# Side-chain swaps in a minibinder against a Streptomyces pierisin-like domain-containing protein

The target was a pierisin-like domain-containing protein from Streptomyces.

Target sequence: MSEIKGEDSHSSTEHTYEGADGPPSWQIDETGEPAEPSETDAARGPYEGGDGASDEGEPEEPPEPDRLAVATDRDVDLSRLGVDVVWREGREPLYRSDNREPAEVFANGFEARDLSNTDLREYVREDDPSAFVSTSYREDIGDDFGGKYTYEIDAPGGIDVNKTLGDHPLSYEEEVAFPGGVRGEYIKSAAPYDYRTSELGESVPNPHYIPEGERVRDN

Starting binder: DDDEEESEASAQALELILRYLPPEDRDLFDELFAKYLPGLSPEDVIAALRRAGPADAAQRRRYRRELRAFRREFRRRLKARLRARR

Modelled complex:
Amino acid sequence: MSEIKGEDSHSSTEHTYEGADGPPSWQIDETGEPAEPSETDAARGPYEGGDGASDEGEPEEPPEPDRLAVATDRDVDLSRLGVDVVWREGREPLYRSDNREPAEVFANGFEARDLSNTDLREYVREDDPSAFVSTSYREDIGDDFGGKYTYEIDAPGGIDVNKTLGDHPLSYEEEVAFPGGVRGEYIKSAAPYDYRTSELGESVPNPHYIPEGERVRDN
Amino acid sequence: DDDEEESEASAQALELILRYLPPEDRDLFDELFAKYLPGLSPEDVIAALRRAGPADAAQRRRYRRELRAFRREFRRRLKARLRARR
Repeated sequence: MSEIKGEDSHSSTEHTYEGADGPPSWQIDETGEPAEPSETDAARGPYEGGDGASDEGEPEEPPEPDRLAVATDRDVDLSRLGVDVVWREGREPLYRSDNREPAEVFANGFEARDLSNTDLREYVREDDPSAFVSTSYREDIGDDFGGKYTYEIDAPGGIDVNKTLGDHPLSYEEEVAFPGGVRGEYIKSAAPYDYRTSELGESVPNPHYIPEGERVRDN
Repeated sequence: DDDEEESEASAQALELILRYLPPEDRDLFDELFAKYLPGLSPEDVIAALRRAGPADAAQRRRYRRELRAFRREFRRRLKARLRARR
């Protein structure tokens, strides 16, 4: 009877994929707080409503993009970012190495660890809990972090860290940082990552993923 | 094809580390590089990763594997140093 424990692969406890000191926000987030049906995006009051009570015409110019559109939690004060950020404008696939199981991640998304800490430069240098969830342009980013899964993300936006901060010793990570996190409907799939071979296994699609082309079509 | 692309990516990552490595962190780089790739110079490893052909494929795969382990530990140790200096 090998029921000692379910998955006692026992094979190797000699590596700690999480890194012993200060877990980066990439590796662990076991306390997801379910945002209530928090589509209360009202946080971005329409158009300041400035003087225009008497002028109800349509806006004269397109509104700024909603930089928190994909966030799991929109309670982030973007005015306190502290640097002139360069927002990503493309829709290239992004990737995140993470130890959490797909069912948990698909349900909860990736949540920020400290919504009040918007200091991007400090976060990139020190990995303290922050308002940011990190992703990368590199599909092979799991080679650098060793998480159990590599998640593929199809989301607009995020802060392009290298363009924002310039050159730094970790520029090879090609990081894109999402203030407020990334909701599950933007997470396309999870692929198991085998740290011994550096290979990705077969992708598990996220049944709740909503491709960009389908988001507004039926309404 | 994939082997050559992955080897080139590893070479580029190592070049970026070296290019932007602050002088005060060179000792950490040297310690970790010697741990994972003893007896080899970064320049020779980069050149080996860029050599094409099936005869060297096993060496390229071995170097990529050691460089991945190197980068994981380098990142962790470098960030610990950066935190300590603030």

All structures and binding effects below were predicted by computation, and none is an experimental finding.

## Helix 4 of the binder

The first mutant carried R75Q. Binder Arg75 had formed salt bridges with target Asp127 and Glu173 and lay against Phe145 and Leu170. The swap was predicted to weaken affinity, and no reliable binding pose emerged. Glutamine is shorter and uncharged, so it probably could not replace arginine between the two carboxylates.

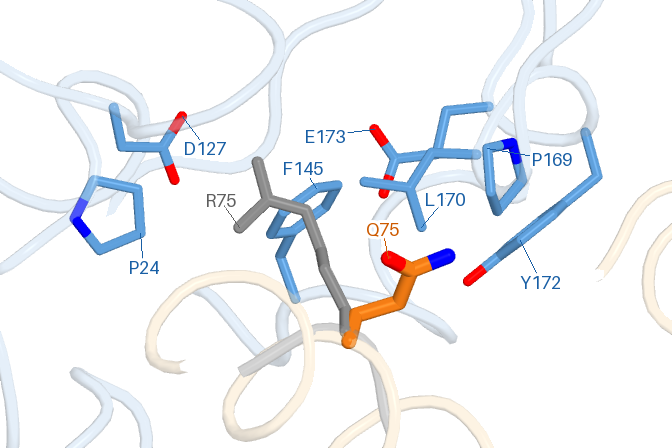
R75Q overlaid on the earlier pose near Asp127 and Glu173, with the old side chain gray, the new one orange and target residues blue. The close-ups each come from a single predicted structure, whose polar contacts are dashed; some don't hold up in repeat predictions, and the text doesn't count them.

K79G and R83N came together. Binder Lys79 had paired with target Asp127 and hydrogen-bonded to the Val124 backbone, while Arg83 had bonded to the backbone of Glu126. The model flagged an affinity loss and left the pose uncertain. Removing two long cations from an acidic patch may have been responsible, as may placing glycine in a helix.

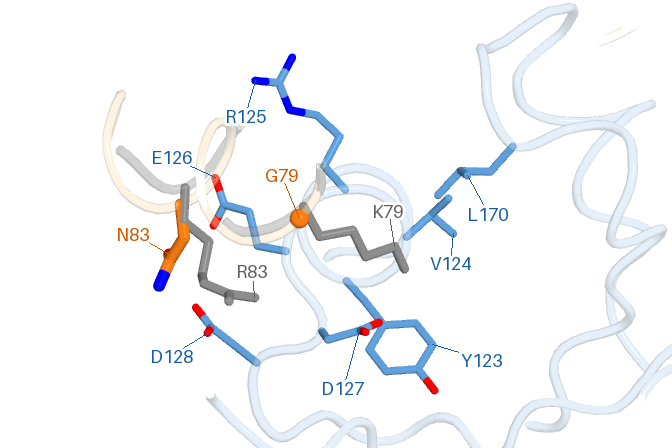
K79G and R83N overlaid on the earlier pose near target Val124, Glu126 and Asp127.

R75L and K79E replaced both binder residues that paired with target Asp127. The predicted effect on binding was unfavorable, again without a dependable pose. Leucine cannot form a salt bridge, and glutamate would likely repel the aspartate.

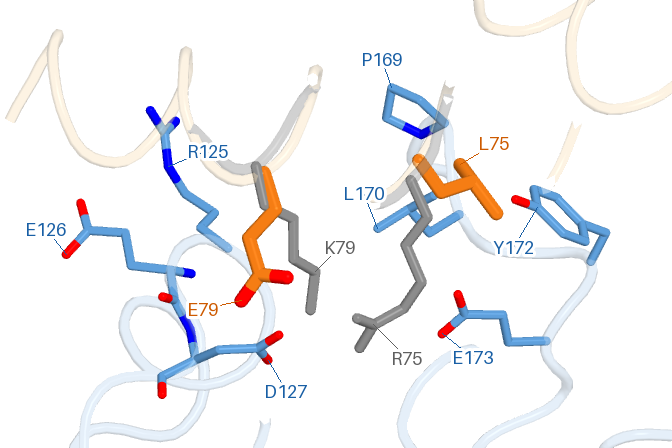
R75L and K79E overlaid on the earlier pose near target Asp127 and Glu173.

L78E changed a binder leucine that rested on target Pro169 and Leu170. Modelled affinity weakened, and the binder could not be placed with confidence. A carboxylate probably suited this nonpolar loop surface poorly. The starting binder remained the working design.

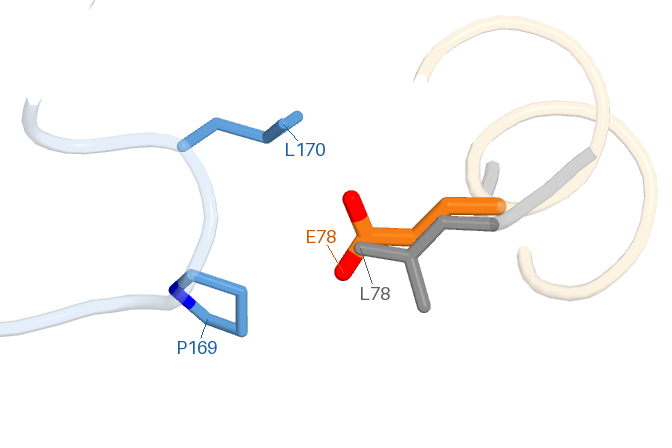
L78E overlaid on the earlier pose beside target Pro169 and Leu170.

## Binder loops outside the interface

S41T and A52P altered two loop residues that had no steady contact with the target. The model indicated a large affinity gain, and this mutant became the working design. Neither new residue engaged the target, but the pose moved. Binder Glu6, Ala9 and Tyr20 gained contacts with target Glu199, Asp140 and Tyr172, respectively, while Arg71 and Arg72 lost some of theirs. The effect was presumably indirect and could not be assigned to either swap.

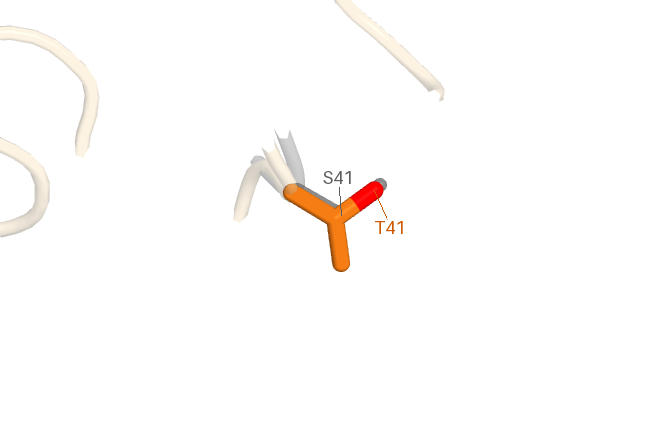
S41T, with the old binder overlaid on the new pose and no target residue close enough to draw.

P52G then replaced the new proline, which lay clear of the target. The predicted effect on binding was about neutral, and Pro52 was retained. Glycine made no contact either, although a shift in pose cost the contacts of binder Glu6 with target Glu199 and of Arg64 with Thr197. Proline's rigidity therefore seemed unnecessary for the earlier gain.

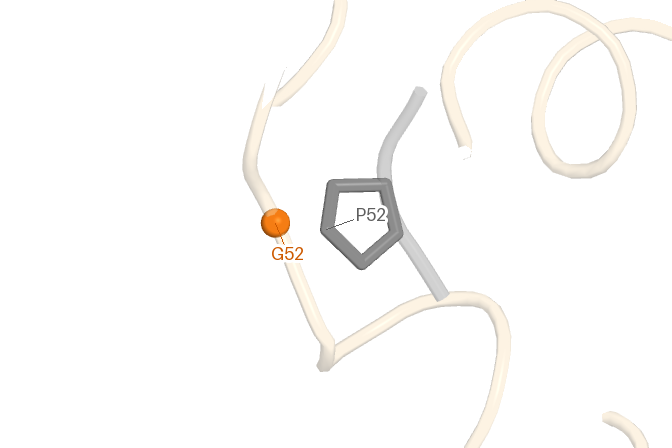
P52G, with no target residue close enough to draw.

## Helix 4 and its flanking positions

S10A and L82N were tested together. Binder Ser10, in helix 1, had no steady target contact, and Leu82 by then lay against target Pro169 and Leu170. Predicted affinity improved, and both swaps entered the working design. Asn82 hydrogen-bonded to target Arg125, including its backbone. In the adjusted pose, binder Tyr20 gained a hydrogen bond to Asp167 and Ala13 met Tyr172, while a few other helix 1 contacts lapsed. The amide's new bonds may have helped, but so may the helix-favoring Ala10, which made no contact.

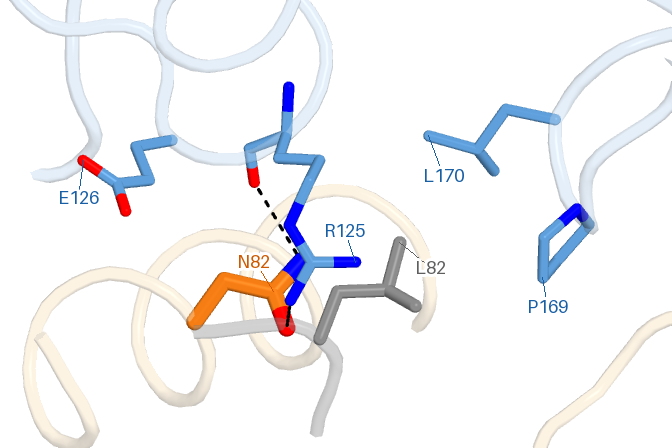
L82N among target Arg125, Glu126, Pro169 and Leu170.

E66G changed a helix 4 residue with no lasting hold on the target. The model flagged a large affinity loss and gave no reliable pose. No direct contact explained this, but glycine may have destabilized the helix that carried most of the binding residues.

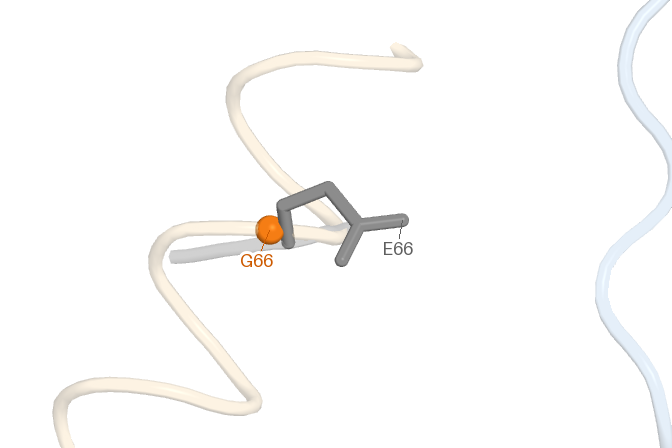
E66G overlaid on the earlier pose, with no target residue close enough to draw.

E73R and R86Y followed. Binder Glu73 had no steady target contact, whereas the terminal Arg86 formed salt bridges with target Glu122, Glu126 and Asp128. The predicted effect was strongly unfavorable. Tyr86 only leaned on Arg125, and Arg73 found no partner. The pose also shifted, parting binder Phe74 from Leu170 and breaking a bond from Asn82 to Arg125. Loss of the terminal salt bridges was a plausible cause, though it was not isolated.

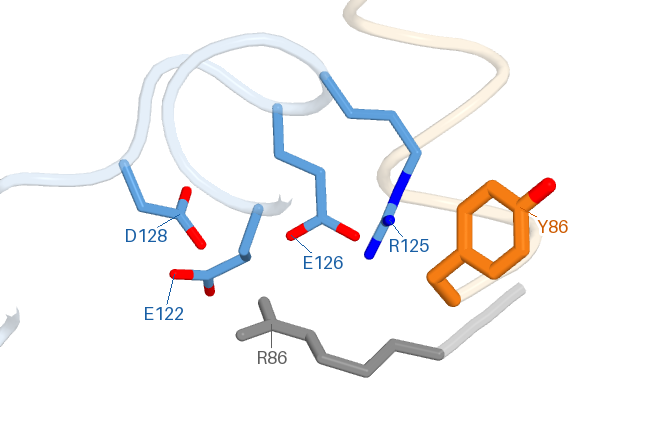
R86Y near target Glu122, Arg125, Glu126 and Asp128.

L78Y enlarged a binder residue that now touched only target Pro169. The swap improved modelled affinity and was carried into the working design. With a shift in pose, Tyr78 covered both Pro169 and Leu170. Its broad ring probably matched this nonpolar patch better than leucine, without bringing the charge that glutamate had.

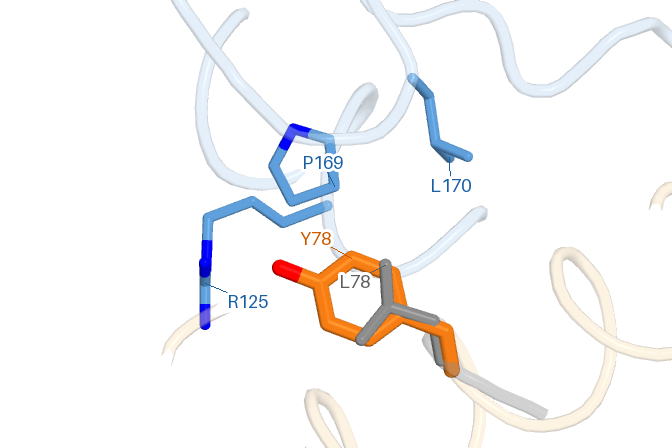
L78Y beside target Arg125, Pro169 and Leu170.

R75Y was combined with R76Q. Binder Arg75 lay on target Phe145 and Leu170 and paired with Glu173, while Arg76 had no steady partner. A large affinity loss was predicted, and the pose was unresolved. Tyrosine could offer nonpolar surface but no positive charge for Glu173, a likely problem, although R76Q may have contributed.

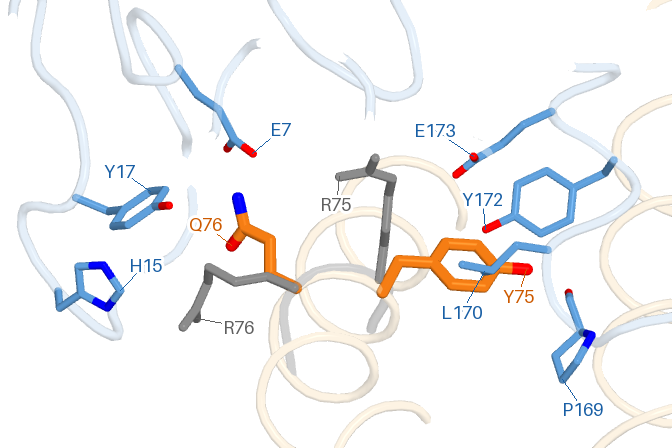
R75Y and R76Q overlaid on the earlier pose near target Leu170, Tyr172 and Glu173.

L21F and R86I changed two binder loop residues. Leu21 touched target Pro169, and Arg86 engaged Glu122, Glu126 and Asp128. The computed effect on binding was strongly unfavorable. In a shifted pose, Phe21 kept the Pro169 contact, but Ile86 held nothing steadily. As with Tyr86, this suggested that the acidic cluster needed a cation, although the bulkier Phe21 could not be ruled out.

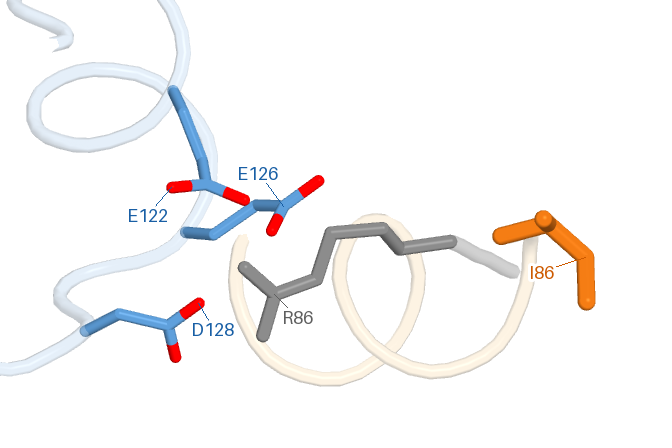
R86I near target Glu122, Glu126 and Asp128.

## Binder residues facing the Pro169–Tyr172 stretch

Y78I replaced the binder ring that spanned target Pro169 and Leu170. Predicted affinity weakened, so Tyr78 stayed. Ile78 only grazed Leu170. Nonpolar character alone thus seemed insufficient, and the short, branched side chain probably lacked the necessary reach.

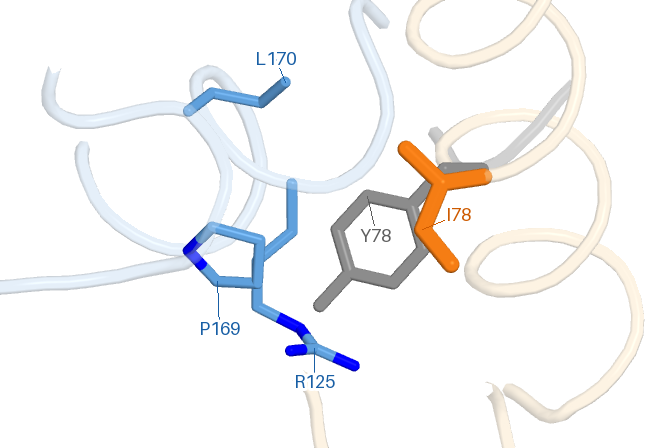
Y78I beside target Arg125, Pro169 and Leu170.

F74Y and R75L altered two binder neighbors that both touched target Leu170, with Arg75 also contacting Phe145 and Glu173. The model flagged a large affinity loss and could not settle on a pose. Every mutant lacking Arg75 had behaved similarly in losing its pose, which pointed to the missing charge. The effect of the added hydroxyl at position 74 remained unknown.

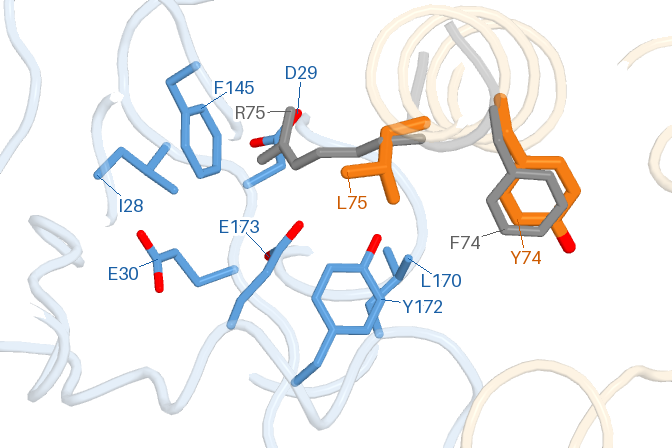
F74Y and R75L overlaid on the earlier pose near target Phe145, Leu170 and Glu173.

F74A and Y78R removed two binder rings, Phe74 from target Leu170 and Tyr78 from Pro169 and Leu170. The predicted effect was strongly unfavorable, with no trustworthy pose. Alanine likely left a gap and arginine brought charge to a nonpolar patch, but their shares could not be separated.

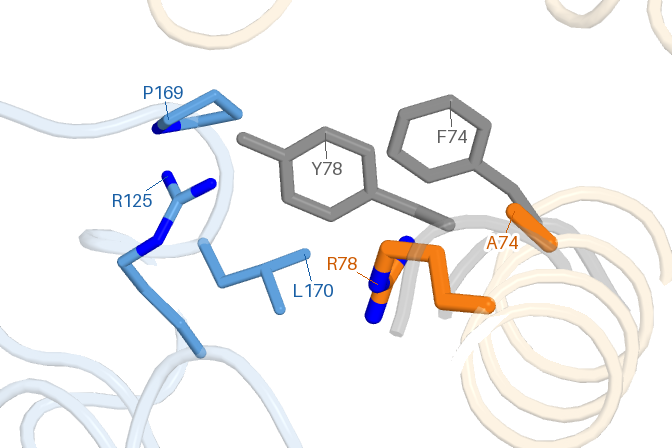
F74A and Y78R overlaid on the earlier pose near target Arg125, Pro169 and Leu170.

P22A was paired with R71Q. Binder Pro22 only brushed target Pro169. Arg71 lay on Tyr172 and formed a salt bridge with Asp144, close to the like charge of Arg138. Modelled affinity weakened. Gln71 kept the Tyr172 contact but lost the salt bridge, Ala22 had no steady contact, and binder Phe74 slipped off Leu170 as the pose moved. The salt bridge may have outweighed any repulsion from Arg138, though losing the proline could also have mattered.

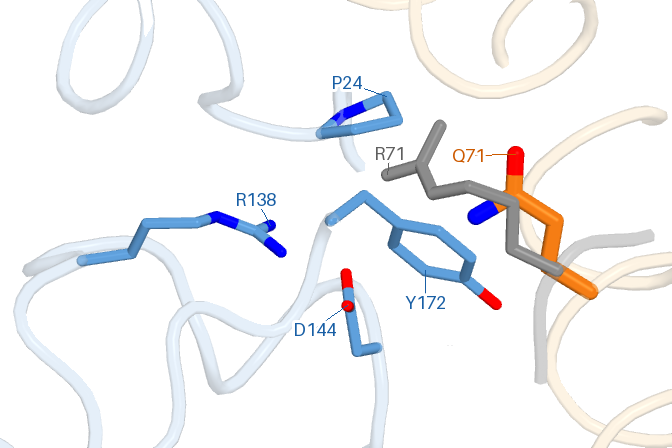
R71Q among target Arg138, Asp144 and Tyr172.

## The resulting design

The best design carried S10A, S41T, A52P, L78Y and L82N. It was predicted to bind far better than the starting binder, with a confidently modelled interface.

Final binder: DDDEEESEAAAQALELILRYLPPEDRDLFDELFAKYLPGLTPEDVIAALRRPGPADAAQRRRYRRELRAFRREFRRRYKARNRARR

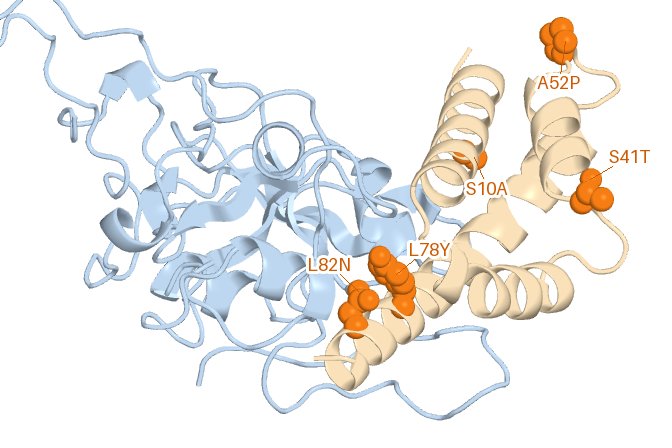
The final complex, with the target pale blue, the binder pale orange and side chains that differ from the start as orange spheres.

## What the predictions favor at this site

The predictions favored long, positively charged side chains along binder helix 4 and the terminus, facing the target's acidic residues. The evidence was firmest for Arg75, which paired with Glu173. Combined swaps also supported Arg86 at Glu122, Glu126 and Asp128, Arg71 at Asp144, and Lys79 and Arg83 along Val124 to Asp127. Binder Arg68 and Arg72 bonded to the target too, but were never varied.

Target Pro169 and Leu170 favored broad, uncharged cover, supplied by Tyr78 with Phe74 alongside. At binder position 82, asparagine offered hydrogen bonds to Arg125, although its benefit was not isolated. On helix 1, the unvaried Ala13, Leu16 and Ile17 covered target Tyr172, and Tyr20 bonded to Asp167.

The predictions argued against neutralizing or reversing the interface cations, placing a charged or short, branched residue at position 78, and introducing glycine into helix 4. Residues outside the interface also deserved attention, since swaps there produced both a large predicted gain and a large predicted loss.